User: The target is a YegP family protein from Bacteroidota.

Target sequence: MSTNTSLKCKFEVFRSTVNNQFYFRLRAENSEPIFSSEGYIRKSDCLSGVTSVRKHATQEQYYNRLGQAANLYFTLEASNGEPLGRSEMYTTLAAREIGIASVKANAPLAPIVDLTVVNA

Starting minibinder sequence: SMSKEEYYKIIANIYKKQIKKAKAMLESGKFPSEEERKWAEEYYKIFKKEYKKAKKKLKKEQKKKQQ

The two are predicted to dock like this:
Amino acid sequence: MSTNTSLKCKFEVFRSTVNNQFYFRLRAENSEPIFSSEGYIRKSDCLSGVTSVRKHATQEQYYNRLGQAANLYFTLEASNGEPLGRSEMYTTLAAREIGIASVKANAPLAPIVDLTVVNA
Amino acid sequence: SMSKEEYYKIIANIYKKQIKKAKAMLESGKFPSEEERKWAEEYYKIFKKEYKKAKKKLKKEQKKKQQ
């Protein structure tokens, strides 16, 4: 029996009930969403976005550090400039750097949990 | 604000956990494709490099406290 999956870092793919678009988010082991995508009209594009995050996440050049004062965040862009998503908000520079390191380390190996087919 | 020692302890621990996960995956040999296996090997190397860097910086910060 493997470790408890509810405490594992994971990508969740879900469909918004508001705009009917597909999103993904990366959750840390404590279940907090640390990185969230923009909306995708097609689920296949959303899944490709997860793959793109996995490929780009280990490479410092694709991260952009943004915000001011106690309202800090980061984004990740693909090599073609396409925005892949943004982090949660941080109140300190150190916390943002820890968030970046968490995405760098966890995104490449995080499993995908497809919430669009759970309990259909 | 967070001390540099505390920061590097956190960073090192993040990578240490991922090194263990990657190593277990590679030892299992259960991958959907050869491409996925090669990715896991590449990630393992990257994680080890980042871990060593964080540990080196942590050790440097700990030596400052001995003064």
């Amino acid at each position: 029996m493997s470790t408890n999956t509810s405490l594992k870092c994971k990508f969740e793919v879900f469909r918004s009930t508001v705009n009917n678009q597909f999103y993904f988010r990366l959750r840390a082991e404590n279940s907090e969403p640390i990185f969230s995508s923009e909306g995708y009209i097609r689920k296949s594009d959303c899944l490709s976005g997860v793959t793109s995050v996995r490929k780009h996440a280990t490479q410092e050049q694709y991260y952009n550090r943004l915000g001011q004062a106690a309202n800090l965040y980061f984004t990740l862009e693909a090599s073609n400039g396409e925005p892949l998503g943004r982090s949660e908000m941080y109140t300190t520079l150190a916390a943002r750097e820890i968030g970046i390191a968490s995405v760098k380390a966890n995104a490449p190996l995080a499993p995908i949990v497809d919430l669009t087919v759970v309990n259909a | 604000s967070m001390s540099k020692e505390e920061y590097y302890k956190i960073i090192a621990n993040i990578y240490k956990k991922q090194i263990k996960k990657a190593k277990a995956m590679l030892e299992s040999g259960k991958f959907p494709s050869e491409e996925e296996r090669k990715w896991a090997e590449e990630y393992y190397k990257i994680f080890k490099k980042e871990y060593k860097k964080a540990k080196k910086k942590l050790k440097k910060e700990q030596k400052k406290k001995q003064q």

All structures and binding outcomes here are computed predictions rather than experimental measurements.

What happens with aspartate in place of the binder's Tyr15?

Advisor: This variant is far less likely to bind, by the model. Tyr15, on the binder's first helix, lies against the target's Ala105, whereas with aspartate the binder has no reliably predicted placement at all. A short, charged side chain is probably a poor cover for alanine's nonpolar methyl group. The starting design remains the parent sequence.

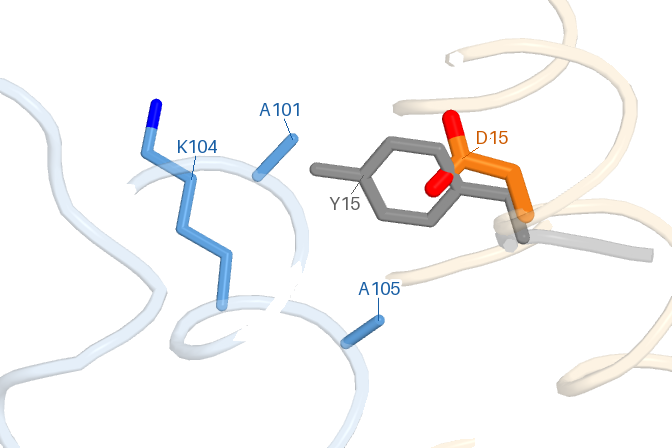
Aspartate in place of Tyr15 near Ala101, Lys104 and Ala105, with the old side chain gray, the new one orange and target residues blue. These views use one predicted model apiece and draw its polar contacts as dashes; the description keeps to bonds found in a majority of the models.

User: What about phenylalanine in place of Tyr7, on the same helix?

Advisor: It scores far above the parent sequence. Tyrosine touches the target's Glu97 and Ile98, and phenylalanine keeps both while adding Ala94. The two differ only by a hydroxyl, so this patch of target helix seems to prefer a wholly nonpolar side chain. Phe7 is carried forward.

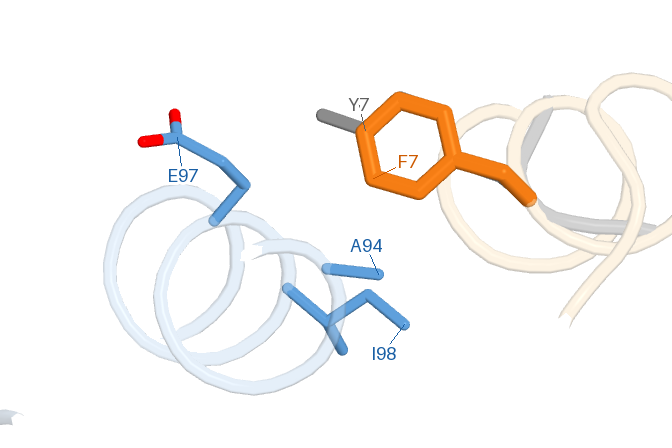
Phenylalanine in place of Tyr7, with target residues Ala94, Glu97 and Ile98.

User: And tryptophan in place of Tyr15?

Advisor: The replacement is predicted to be advantageous. Tryptophan keeps the contact with the target's Ala105 and extends to Lys104, plausibly because its larger ring system can also cover the lysine's hydrocarbon stem. Elsewhere, the binder's Trp39 gains contact with the target's Arg54 and a hydrogen bond to the backbone of Pro108, while the binder's Tyr43 loses the target's Leu109. The benefit may therefore not be purely local. Trp15 joins the parent sequence.

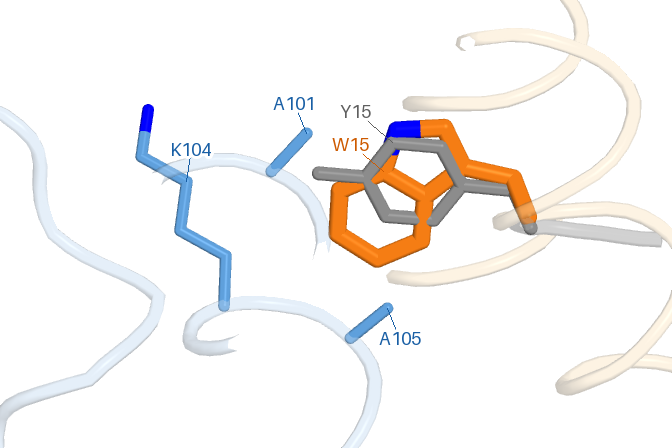
Tryptophan in place of Tyr15, with target residues Ala101, Lys104 and Ala105.

User: On the second helix, how does methionine in place of Tyr43 fare?

Advisor: It ranks better than the parent sequence. On the target, tyrosine hydrogen-bonds to the backbone of Arg54 and touches Thr58 and Pro108. Methionine keeps only Pro108 of these but picks up Leu109. The binder's Lys17 also loses its salt bridge to the target's Glu29. Improvement despite these losses suggests that the bulky, rigid ring fits awkwardly here. Met43 is kept.

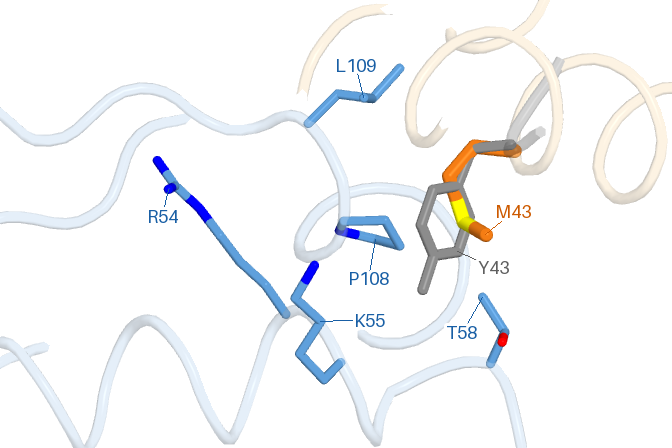
Methionine in place of Tyr43, with target residues Arg54, Lys55, Thr58, Pro108 and Leu109.

User: What does valine in place of Ala40 do?

Advisor: It scores level with the parent sequence. Alanine, on the second helix, only grazes the target's Leu109, while valine rests against it. The binder's Lys21 gains contact and a backbone hydrogen bond with Leu109, but Met25 loses that leucine, and the salt bridge to the target's Glu29 passes from Lys21 to Lys17. These exchanges may cancel out. Ala40 stays.

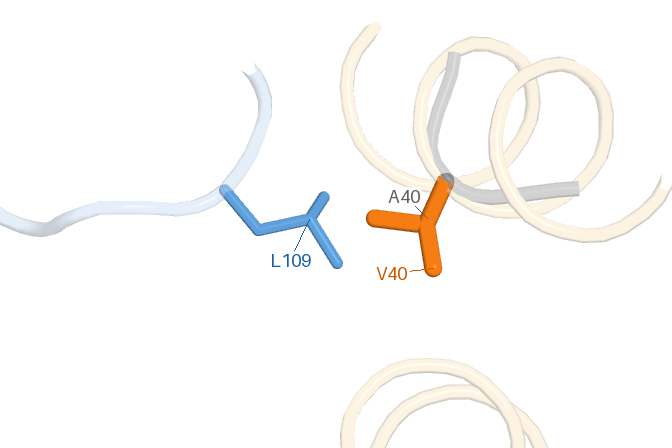
Valine in place of Ala40, with the target's Leu109.

User: How about glutamate in place of Gln62?

Advisor: It is predicted to be tolerated, without benefit. Neither residue, far along the second helix, has a lasting contact with the target, so the added negative charge has no evident partner there. Gln62 is retained.

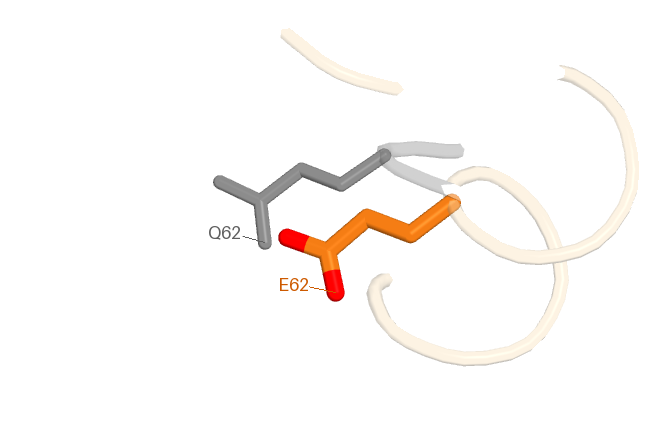
Glutamate in place of Gln62, with no target residue near enough to draw.

User: And arginine in place of Lys16?

Advisor: The ranking is essentially unchanged. This first-helix position stays positively charged, and neither side chain engages the target consistently, even though the neighboring Trp15 does. The parent sequence keeps Lys16.

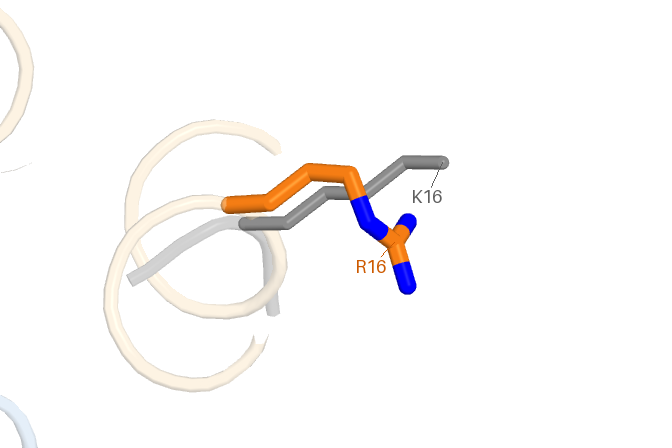
Arginine in place of Lys16, with no target residue close enough to show.

User: What follows from threonine in place of Lys21?

Advisor: The variant is about as likely to bind, by the model. Lys21, on the first helix, forms a salt bridge with Glu29 in a target loop, while the short, neutral threonine makes no persistent contact. The binder's Lys17, one helical turn away, takes up the bridge, which may compensate. Lys21 stays.

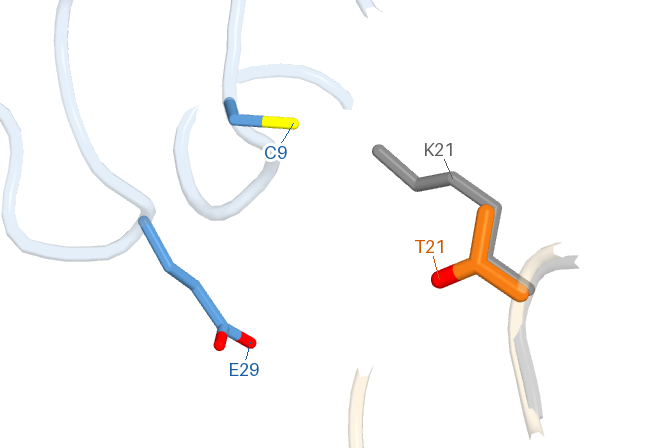
Threonine in place of Lys21, with target residues Cys9 and Glu29.

User: What about leucine in place of Phe47?

Advisor: It scores below the parent sequence. From the second helix, phenylalanine lies against the target's Pro108 and Leu109, but leucine loses both and touches Ala105 instead. Both side chains are hydrophobic, so the aromatic ring's reach and flat shape probably matter for meeting this loop. Phe47 remains.

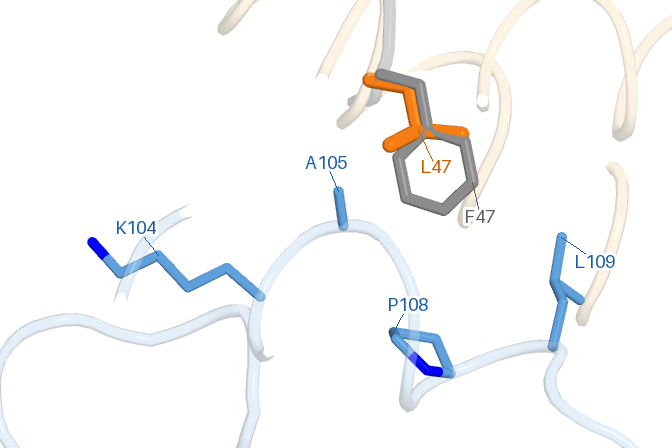
Leucine in place of Phe47, with target residues Lys104, Ala105, Pro108 and Leu109.

User: How does isoleucine in place of Met2 compare?

Advisor: It ranks about the same. In the binder's opening loop, methionine touches the target's Ile98, whereas isoleucine touches Ala94, a turn earlier on that helix. One nonpolar contact apparently serves as well as the other, and Met2 is kept.

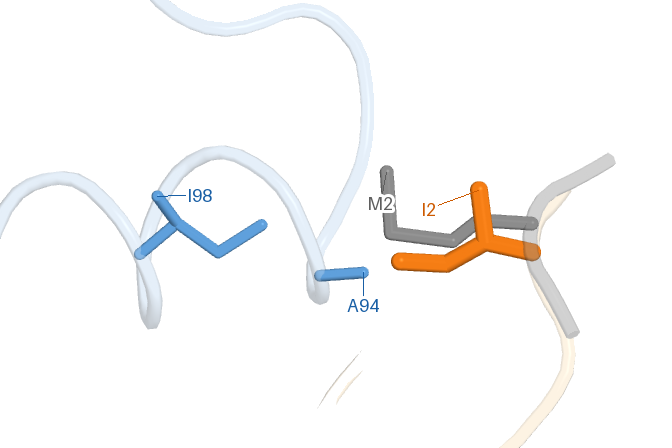
Isoleucine in place of Met2, with target residues Ala94 and Ile98.

User: And leucine in place of Phe7?

Advisor: This replacement is predicted to be tolerated, with no net change. Leucine meets the same target residues, Ala94, Glu97 and Ile98. Nearby, the binder's Met2 gains Ala94, and its Ile11 shifts from the target's Ile98 to Ala101. Position 7 thus seems to need nonpolar character more than an aromatic ring. Phe7 stays in the parent sequence.

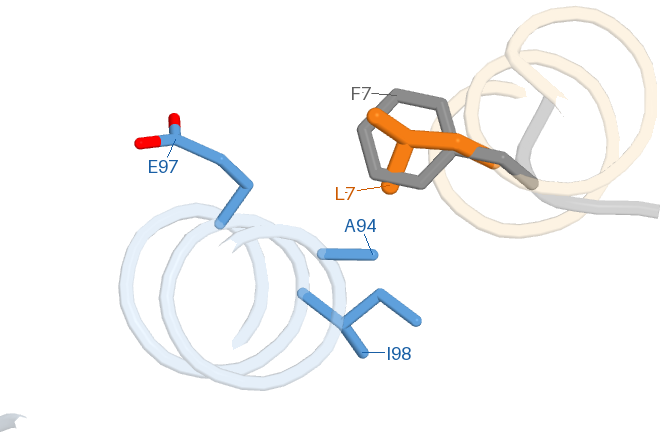
Leucine in place of Phe7, with target residues Ala94, Glu97 and Ile98.

User: What happens with glutamine in place of Ile14?

Advisor: It is predicted to be severely damaging. Isoleucine, midway along the first helix, sits against the target's Ala101 and Ser102. Glutamine still touches Ser102 and hydrogen-bonds to its backbone, but loses Ala101. Burying a polar amide means stripping away its water, and the new bond probably cannot repay both that cost and the lost hydrophobic contact. Ile14 is retained.

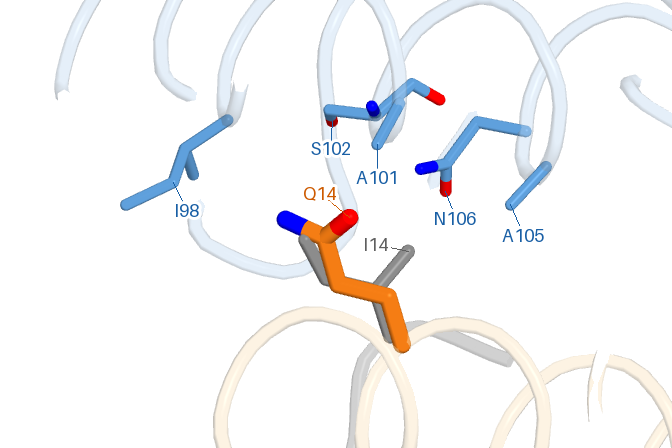
Glutamine in place of Ile14, with target residues Ile98, Ala101, Ser102, Ala105 and Asn106.

User: What about valine in place of Ala22?

Advisor: It scores on a par with the parent sequence. On the first helix, alanine just brushes the target's Leu109, and valine makes fuller contact. As at position 40, extra bulk beside this leucine brings no predicted gain, perhaps because other binder residues already cover it. Ala22 stays.

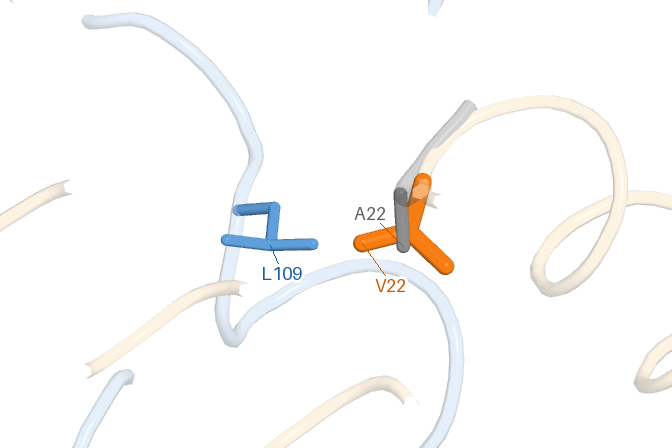
Valine in place of Ala22, with the target's Leu109.

User: How does alanine in place of Ile10 fare?

Advisor: The model finds it about equally likely to bind. Even the much smaller alanine still reaches the target's Ile98 from the first helix. The binder's Met2, Phe7 and Ile11 also surround that residue in the parent sequence, which may make bulk here dispensable. Ile10 is kept.

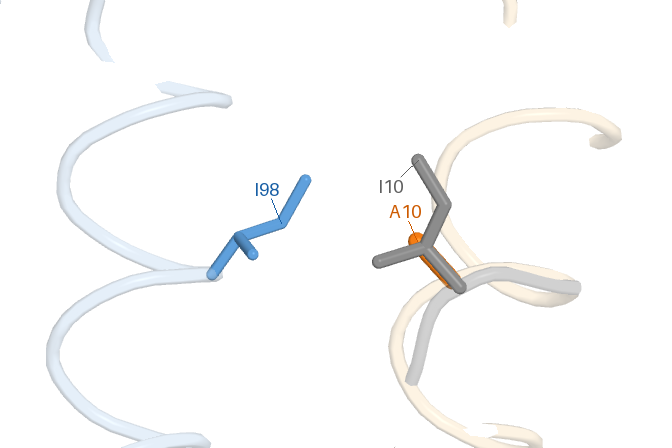
Alanine in place of Ile10, with the target's Ile98.

User: And arginine in place of Lys17?

Advisor: It ranks neither better nor worse. Both positively charged side chains make only glancing contact with the target's Glu29, which in the parent sequence is paired with the binder's Lys21. Lys17 remains.

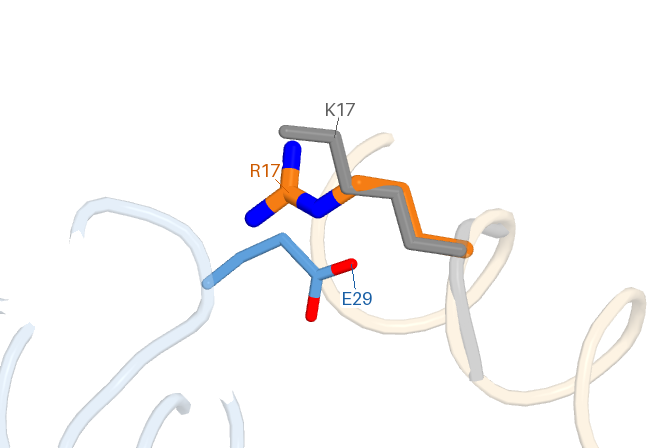
Arginine in place of Lys17, with the target's Glu29.

User: What does serine in place of Met43 do?

Advisor: It is predicted to be tolerated, scoring about the same. Methionine touches the target's Pro108 and Leu109, while serine keeps only Leu109. Since a small polar residue does as well, the earlier gain here may owe more to removing tyrosine than to methionine's own contacts. The parent sequence keeps Met43.

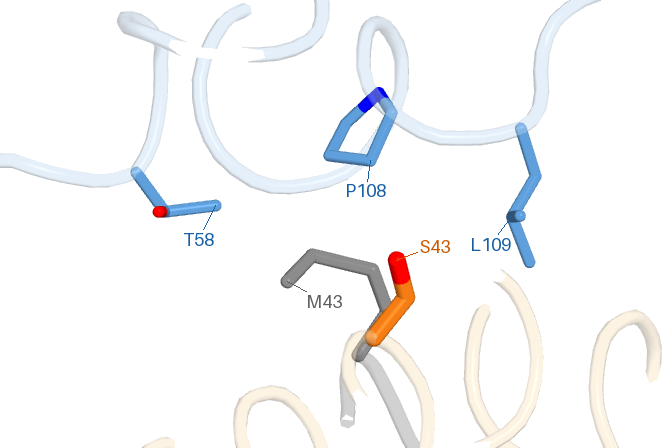
Serine in place of Met43, with target residues Thr58, Pro108 and Leu109.

User: What about methionine in place of Gln18?

Advisor: The variant ranks alongside the parent sequence. From the first helix, glutamine hydrogen-bonds to the target's Glu29 and Asn106 and lies against Ala105 and Asn106. Methionine retains only Ala105. The contacts do not explain why this costs nothing, though hydrogen bonds that merely replace bonds to water often contribute little. Gln18 stays.

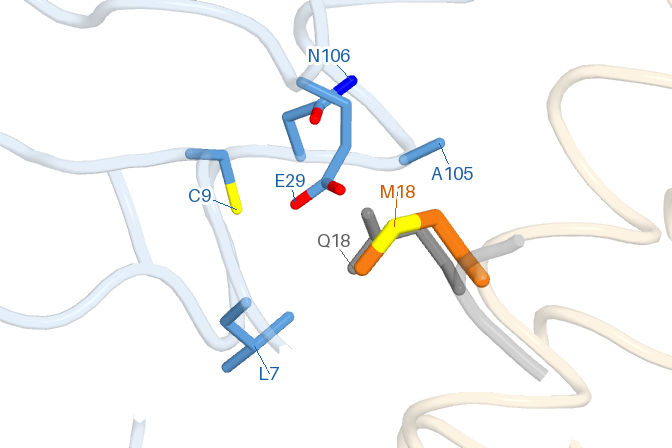
Methionine in place of Gln18, with target residues Leu7, Cys9, Glu29, Ala105 and Asn106.

User: And tyrosine in place of Phe47?

Advisor: Its score is effectively unchanged. Tyrosine keeps the target's Leu109, trades Pro108 for Ala105, and hydrogen-bonds to that alanine's backbone. The binder's Lys21 meanwhile loses its salt bridge to the target's Glu29. Set against the poorer result with leucine, this suggests that an aromatic ring reaching Leu109 is the useful feature. Phe47 is retained.

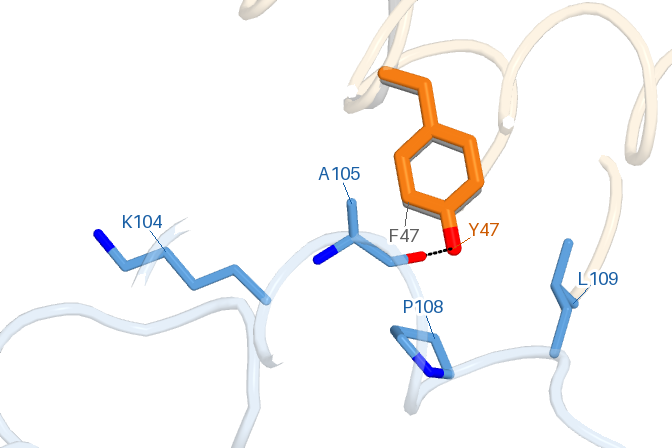
Tyrosine in place of Phe47, with target residues Lys104, Ala105, Pro108 and Leu109.

User: How about threonine in place of Ile46?

Advisor: It is predicted to be tolerated, again without advantage. Both side chains touch the target's Thr58 from the second helix. Threonine is branched like isoleucine, which may be enough beside a partly polar neighbor. Ile46 stays.

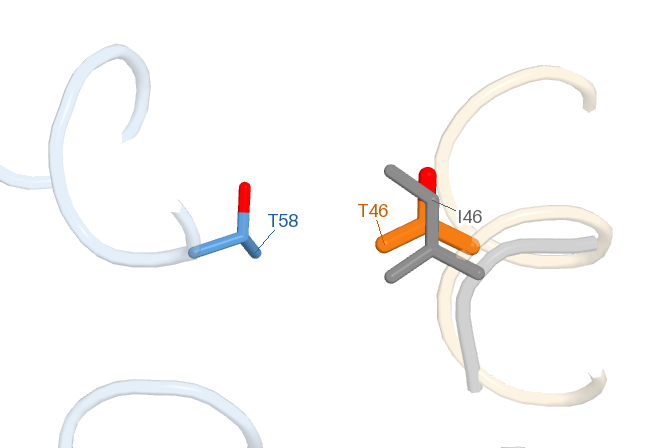
Threonine in place of Ile46, with the target's Thr58.

User: Which design is best overall, and what does this target want from a binder?

Advisor: The best has phenylalanine in place of Tyr7, tryptophan in place of Tyr15 and methionine in place of Tyr43. It ranks far better than the starting design, and its interface is predicted with confidence.

Final sequence: SMSKEEFYKIIANIWKKQIKKAKAMLESGKFPSEEERKWAEEMYKIFKKEYKKAKKKLKKEQKKKQQ

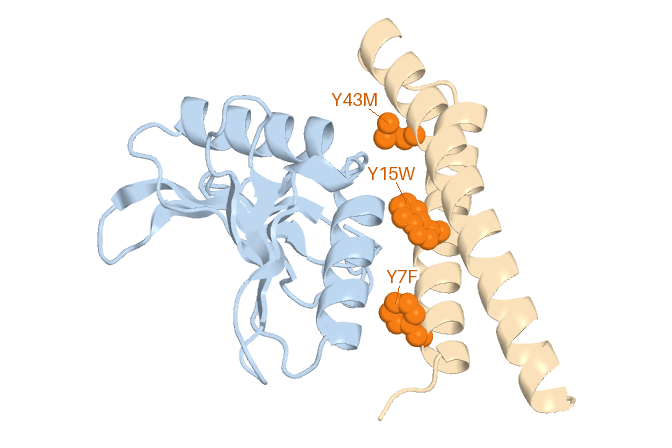
The whole final complex, with the target pale blue, the binder pale orange and the side chains that differ from the start as orange spheres.

The predictions favor nonpolar coverage of the target helix from Ala94 to Ala105. On the binder, that means phenylalanine or leucine at position 7, a hydrophobic residue such as isoleucine at 14 against the target's Ala101 and Ser102, and a large aromatic at 15, preferably tryptophan, over Lys104 and Ala105.

At the target's Pro108 and Leu109 loop, they favor phenylalanine or tyrosine at binder position 47, and methionine or serine at 43. The binder's Trp39 also meets the target's Arg54, Lys55 and Pro108, though no variant tests it. Binder positions 2, 10, 16, 17, 18, 21, 22, 40, 46 and 62 each accept the single replacement tried.

The predictions argue most strongly against aspartate at 15, glutamine at 14 and tyrosine at 7, and also against leucine at 47 and tyrosine at 43. Across these variants, well-fitted nonpolar contact appears to count for more than an added hydrogen bond or any one salt bridge.